# An antibody Fv against antibiotic biosynthesis monooxygenase

The binder covers a largely helical, highly charged surface of antibiotic biosynthesis monooxygenase from Peptoniphilaceae, along with a few strand and loop residues. Every structure and outcome here comes from computation, and none from an experiment.

Target sequence: MFLFNRKIFKEEDYKKALELIEELVKKSQAEKGCIVYKAFRDIDNKYGLCIYEEWDSKESLEAHQSTEHFKRIVPQISEIAYERSPLYRFEDLD

Starting Fv: VH: EVKLVESGGGLVKPGGSLKLSCAASGFTLSKHNMSWVRQTPEKRLEWVATIYYEGDSVYSLDSVKGRFTFFRDNARNTLYLQMSSLRSEDTAMYFCSRDEDKYSGDYWGQGTLVTVSS VL: DVLMTQTPLSLPVGLGDQASISCRSSQSVENDYGNTLLEWYLQKPGQSPKLLIYKASNRVSGVPDRFSGSGSGTDFTLKISRVEAEDLGVYYCFQIVTIRYTFGGGTKLEIK

Predicted structure:
């Protein structure tokens, strides 16, 4: 199960967004069932950040949403995001 | 059996202080996020704060920031709310609650009454 | 902050009647994962609030199936298909999508 989202931040919030995402990535990578959890700079938008996720099951993704770090960090990121994409979900072609 | 018991409420004048306790039993407090919720005399419910078990992080109402301090004592399995600079609008029944898997419900104490009156 | 508006403020019903309670939010309460983080609570007289419905439509274990929640976006409804005496009290909607959670103003369900 593969997920992607993109958020754009105001200049004054960008440093805070980087700090929050760094902790979220580190703690999420340690979860059982997390295959990939990685953040990227948006090349075409100076204050854009993207998160790519891969989970081994729907159960592991649901458990991720119940973790302390998710409940503490994700709402903070959402509060300071100026723009945000939908959460895109994917499966393998084959 | 999960149980939460609030105490420490009372009558206090504006500008005064109170310390509320939430004693937890049937679970390890240090492994759960906890919340304070208050109910005004008009029966409105107002979330006051969430206290996360990692990193000592607290999110609270803007109106209580700088006046209310939230902390836990893991040795006593007790959550505390230190209130200062109390105002009449802080008059309420104060509940503590524990997050749970929502399928199984949530857990609340019985509340402790704080009255701020001159 | 997200403003939660409930209607009606008071709902008199006869036992066995259907009851319908409305909650409207000032902004969407859907998180990025497509979950609607809207809850319904019942507070009976002299008791603490008790969670009935989470994620807009899911009943907590042990809540009778006469309670149903529905809605999406900003408009939500709690229905009770056949009101019983134990259902009387004040119902609150509650959003947990933002870092500062907010309750609706409450709807008192009472015998007419």
């Amino acid at each position: 199960m593969f997920l992607f989202n993109r958020k754009i931040f105001k200049e004054e919030d960008y440093k805070k967004a980087l700090e929050l995402i760094e902790e979220l990535v580190k703690k999420s990578q340690a979860e059982k069932g997390c295959i990939v959890y990685k953040a990227f700079r948006d090349i075409d938008n100076k204050y854009g950040l993207c998160i790519y996720e891969e989970w081994d099951s729907k159960e592991s993704l649901e458990a991720h949403q119940s973790t302390e770090h998710f409940k503490r960090i994700v709402p903070q990121i959402s509060e300071i995001a100026y723009e945000r994409s939908p959460l895109y979900r994917f499966e393998d072609l084959d | 059996e999960v149980k939460l018991v609030e105490s420490g409420g009372g009558l206090v004048k504006p500008g005064g202080s109170l310390k509320l306790s939430c004693a937890a039993s049937g679970f390890t407090l240090s492994k759960h996020n906890m919340s304070w919720v208050r109910q005004t005399p008009e029966k409105r419910l107002e979330w006051v704060a969430t206290i996360y078990y990692e990193g000592d992080s607290v999110y609270s109402l803007d109106s209580v920031k700088g006046r209310f301090t939230f902390f836990r004592d893991n040795a006593r399995n007790t959550l505390y709310l230190q209130m200062s600079s109390l105002r009449s609008e802080d008059t309420a029944m104060y509940f503590c609650s524990r997050d749970e898997d929502k399928y199984s419900g949530d857990y609340w104490g019985q509340g402790t009454l704080v009255t701020v009156s001159s | 902050d997200v403003l939660m508006t409930q209607t009606p403020l008071s709902l008199p019903v006869g036992l066995g009647d259907q009851a319908s309670i409305s909650c409207r939010s000032s902004q969407s309460v859907e998180n990025d994962y497509g979950n609607t983080l809207l809850e319904w609570y019942l507070q009976k007289p002299g008791q603490s609030p008790k969670l009935l419905i989470y994620k807009a439509s899911n009943r907590v274990s042990g809540v009778p199936d006469r309670f149903s929640g529905s809605g999406s976006g900003t408009d939500f409804t709690l229905k009770i298909s056949r009101v019983e005496a134990e259902d009387l009290g004040v119902y609150y909607c509650f959003q947990i999508v933002t870092i500062r959670y907010t309750f609706g103003g409450g709807t008192k369900l009472e015998i007419k």

Numbering is sequential along each chain. Binder residues are labelled heavy or light. Each variant is made from, and compared with, the baseline, which is the best design so far.

## CDR-H2 and the helical face

Heavy E54L is a far poorer predicted binder. The glutamate forms a salt bridge with target K27 and lies against target E68, despite their like charges. With leucine, the model cannot place the Fv reliably. Pairing with the lysine probably matters more than relieving the repulsion.

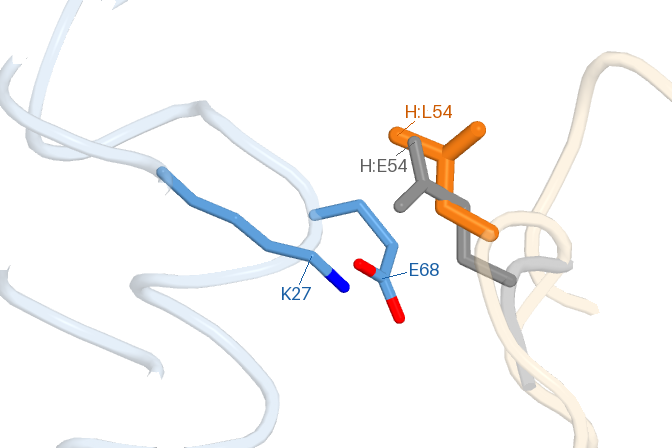
Heavy E54L beside target K27 and E68, with the old side chain gray, the new one orange and target residues blue. Throughout, dashed lines are the polar contacts of just the one model drawn; the text goes by what most predictions agree on, which may be fewer bonds.

With heavy Y59D, predicted binding is weaker. The tyrosine rests on target R72 and Q76 and hydrogen-bonds to Q76, whereas the aspartate variant has no dependable pose. An acid might seem to suit the arginine, but it is probably too short to replace the ring's broad surface.

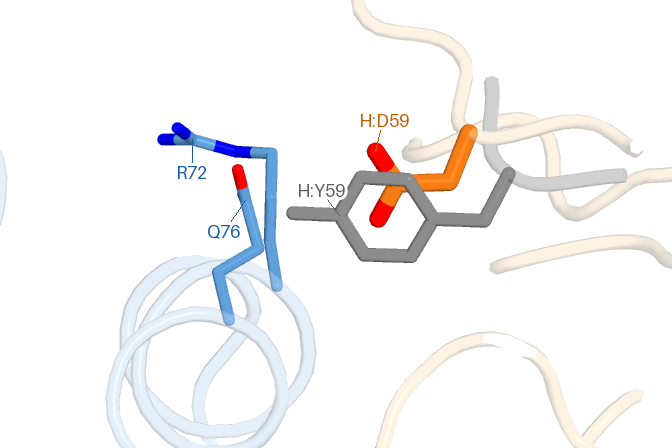
Heavy Y59D with target R72 and Q76.

Heavy Y52L ranks much worse. Y52 packs against target E68 and R72, and the binding geometry becomes uncertain without it. A flat ring can lie along these long side chains in a way that branched leucine presumably cannot.

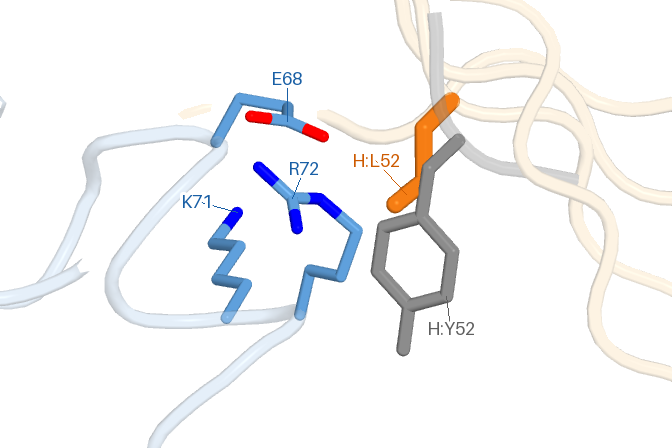
Heavy Y52L with target E68, K71 and R72.

The modelled interface improves with heavy Y59F. Phenylalanine keeps the packing against target R72 and Q76 while giving up the hydrogen bond to Q76. Together with the aspartate result, this suggests that the ring is the useful part, although the contacts do not show why removing the hydroxyl helps. F59 enters the baseline.

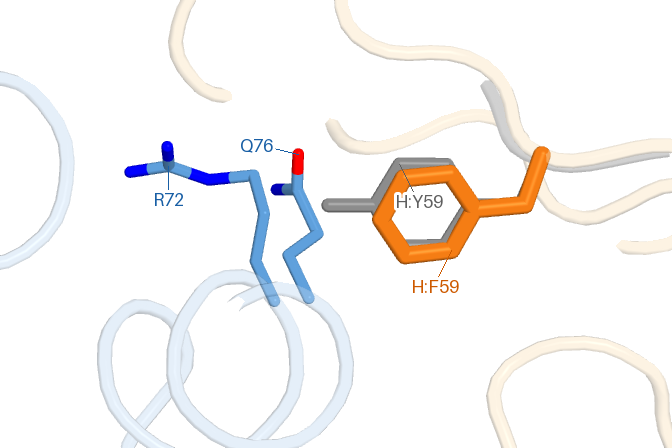
Heavy Y59F with target R72 and Q76.

## CDR-L1 and its partners

Light Y33R is predicted to bind far worse. The tyrosine nestles among target L3, L61, Q65, F70 and L87 and hydrogen-bonds to target E53. Arginine could in principle pair with E53, yet no reliable complex emerges. These mostly nonpolar surroundings likely suit a ring better than a flexible, charged chain.

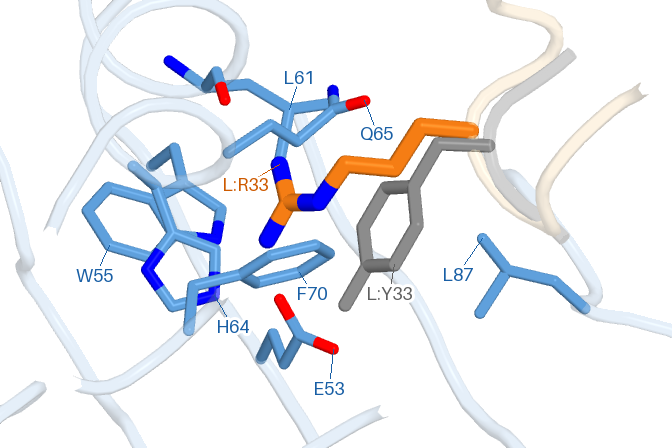
Light Y33R laid onto the earlier design's pose, among target residues including E53, L61, F70 and L87.

Light D32Q also ranks far worse, and leaves the pose unresolved. In this baseline the aspartate only grazes target K7 and L87, too little to explain the result. In the starting model, however, it forms salt bridges with target K7 and R84, so its charge may matter.

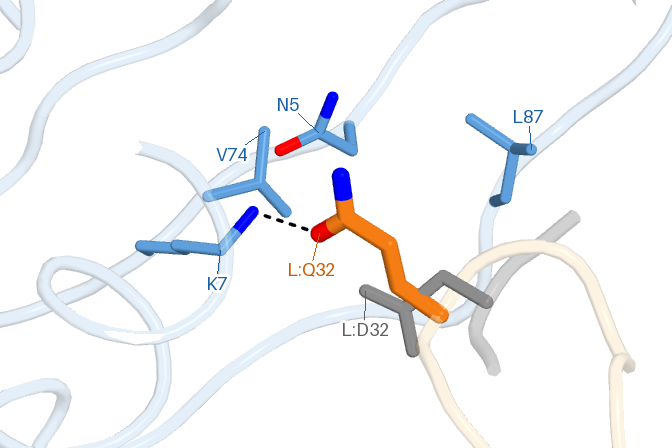
Light D32Q with target N5, K7, V74 and L87.

## Across CDR-H2, CDR-H3 and CDR-L1

Combining heavy E54L, heavy E100I and light Y33R makes the modelled interface deteriorate sharply. Beforehand, E54 pairs with target K27, E100 makes a backbone hydrogen bond to target K71, and Y33 sits in its pocket by target E53. Afterwards, the Fv has no trustworthy placement. E54L and Y33R each rank far worse alone, so the effect of E100I cannot be read here.

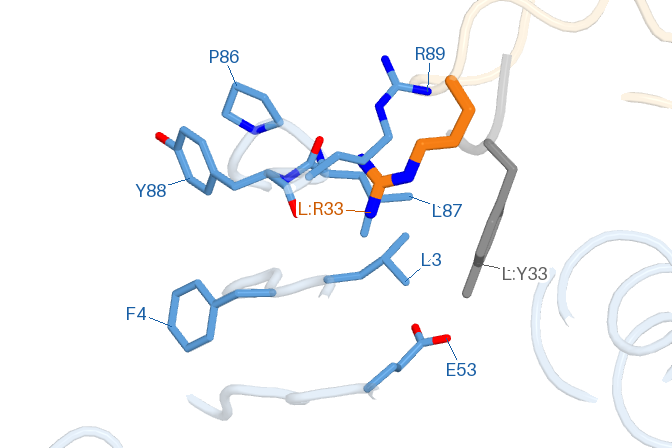
Light Y33R from the combined variant, laid onto the earlier design's pose near target L3, E53, L87 and R89.

## CDR-H3 and CDR-H1

Heavy D101K leaves predicted binding about the same. Both aspartate and lysine make a backbone hydrogen bond to target K71. A contact through the main chain would explain why even a charge reversal is tolerated.

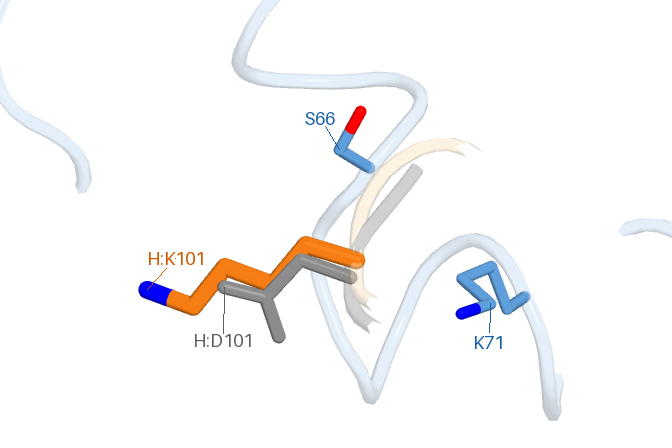
Heavy D101K with target S66 and K71.

Heavy D101E likewise ranks level with the baseline. The backbone bond to target K71 persists with the longer acid, again suggesting that this side chain matters little. The baseline keeps D101.

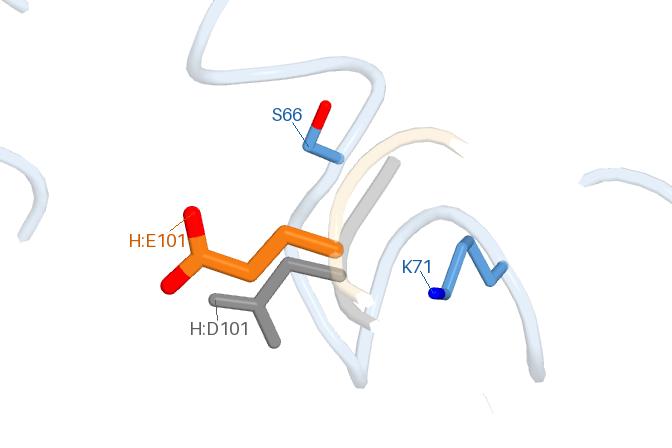
Heavy D101E with target S66 and K71.

With heavy N33A, the ranking is essentially unchanged. Asparagine and alanine both just brush target E68. Heavy Y53 and E54 gain backbone hydrogen bonds to E68, but these bring no evident advantage, and the alanine is not kept.

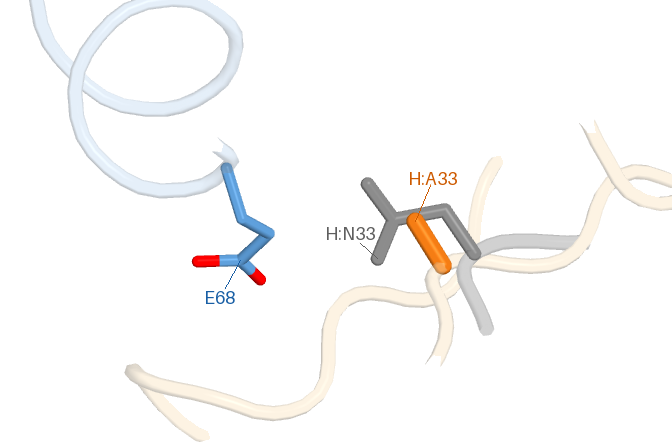
Heavy N33A with target E68.

## The CDR-H2 turn and the light-chain pocket

Heavy E54G is a poorer predicted binder. Glycine makes no lasting contact with the target, losing the salt bridge to target K27 and the packing against target E68. As with leucine, the missing carboxylate is a plausible cause, though the contacts do not explain why the drop is smaller here.

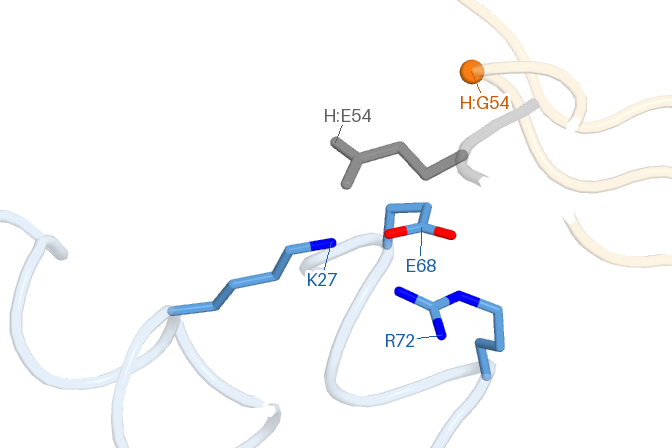
Heavy E54G with target K27, E68 and R72.

Predicted binding is much weaker with light Y33L, and the model settles on no clear pose. Leucine is nonpolar, but it cannot hydrogen-bond to target E53 and offers less surface to target L61, F70 and L87. Taken with the arginine variant, this points to a need for tyrosine's shape, its hydroxyl, or both.

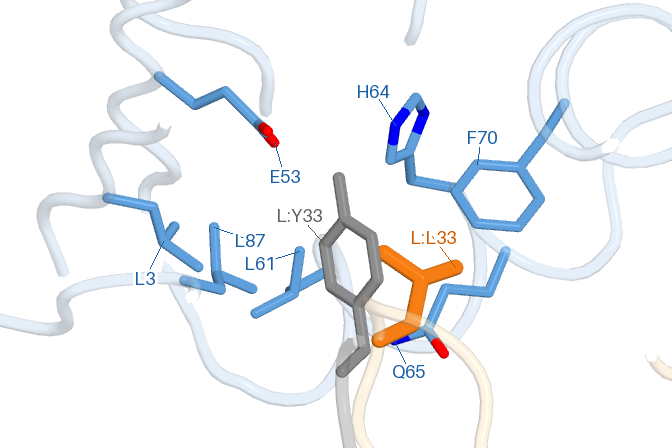
Light Y33L laid onto the earlier design's pose, among target residues including E53, L61, F70 and L87.

Heavy G55D is predicted to bind better. Where glycine has no consistent contact, aspartate packs against target R72 and forms a salt bridge with it. Heavy E54 also gains a salt bridge to R72 and a backbone hydrogen bond to target E68, while light Y33 gains a backbone hydrogen bond to target R89. The new charge pairing appears to outweigh the aspartate's closeness to acidic target E23 and E68. D55 joins F59 in the baseline.

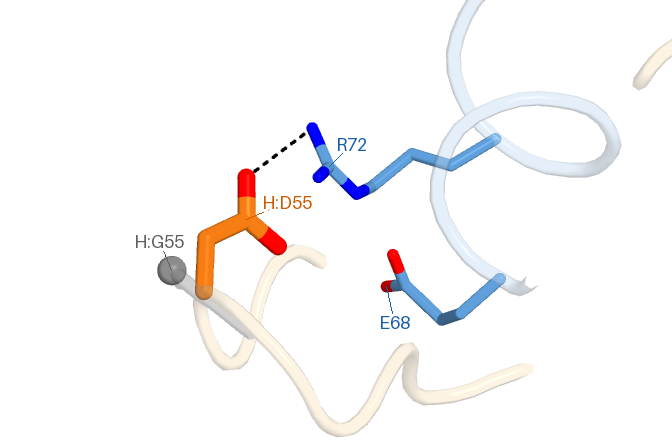
Heavy G55D with target E68 and R72.

## CDR-H1, CDR-H3 and CDR-L3

Heavy N33I, heavy D101K and light I96T together give stronger predicted binding. Isoleucine packs against target E68 and K71, where asparagine only skims E68. Heavy position 101 keeps a backbone hydrogen bond to target S66 but loses the one to K71. Light position 96 makes no sustained contact before or after.

Elsewhere, heavy D99 gains a salt bridge to target K71, heavy Y53 a backbone hydrogen bond to target E68, and heavy E54 a hydrogen bond to target H69. The E54 bridge to target R72 and the light Y33 bond to target R89 disappear. The added isoleucine packing may contribute, and D101K alone was neutral on an earlier baseline, but no variant isolates the cause. All three substitutions are carried forward.

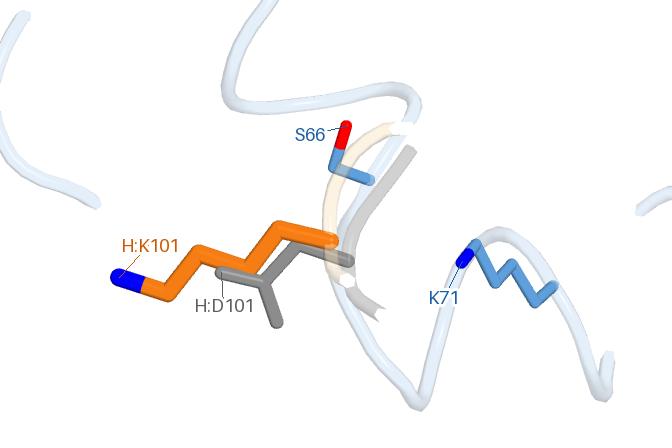
Heavy D101K from the combined variant, with target S66 and K71.

Heavy D99G ranks about the same as the baseline. The salt bridge to target K71 vanishes, and glycine supplies no replacement, so this charge pair seems to add little. The baseline retains D99.

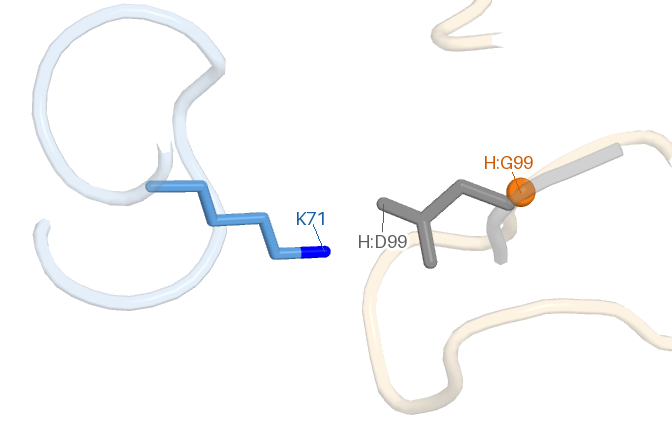
Heavy D99G with target K71.

## What the target favors

The best design carries heavy N33I, G55D, Y59F and D101K with light I96T. It ranks far better than the starting Fv, and its interface is predicted with confidence.

Final Fv: VH: EVKLVESGGGLVKPGGSLKLSCAASGFTLSKHIMSWVRQTPEKRLEWVATIYYEDDSVFSLDSVKGRFTFFRDNARNTLYLQMSSLRSEDTAMYFCSRDEKKYSGDYWGQGTLVTVSS VL: DVLMTQTPLSLPVGLGDQASISCRSSQSVENDYGNTLLEWYLQKPGQSPKLLIYKASNRVSGVPDRFSGSGSGTDFTLKISRVEAEDLGVYYCFQTVTIRYTFGGGTKLEIK

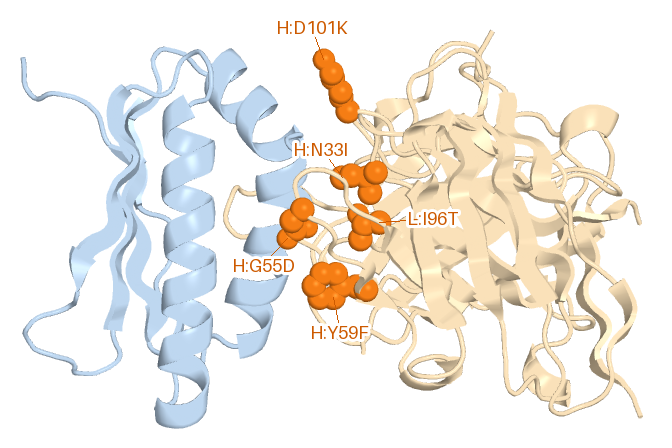
The whole final complex, with the target pale blue, the binder pale orange and side chains that differ from the start as orange spheres.

On the helical face, the predictions favor aromatic rings and well-placed acids. Heavy Y52 lies against target E68 and R72, and heavy position 59, against target Q76, prefers phenylalanine to tyrosine. Heavy E54 pairs with target K27 and heavy D55 with target R72, both tolerating nearby negative charge. Isoleucine at heavy 33 adds packing, though its support comes only from a combined variant.

On the light chain, the predictions favor Y33, bonded to target E53 and packed among target L61, Q65, F70 and L87. They also favor D32, which pairs with target K7 and R84 in the final model. Light N35, I99 and R100 contact the target but remain untested.

Heavy positions 99 and 101 appear permissive. The changes to avoid, by these predictions, are replacing the interface rings with leucine or charged side chains, and removing the acid at heavy 54 or light 32.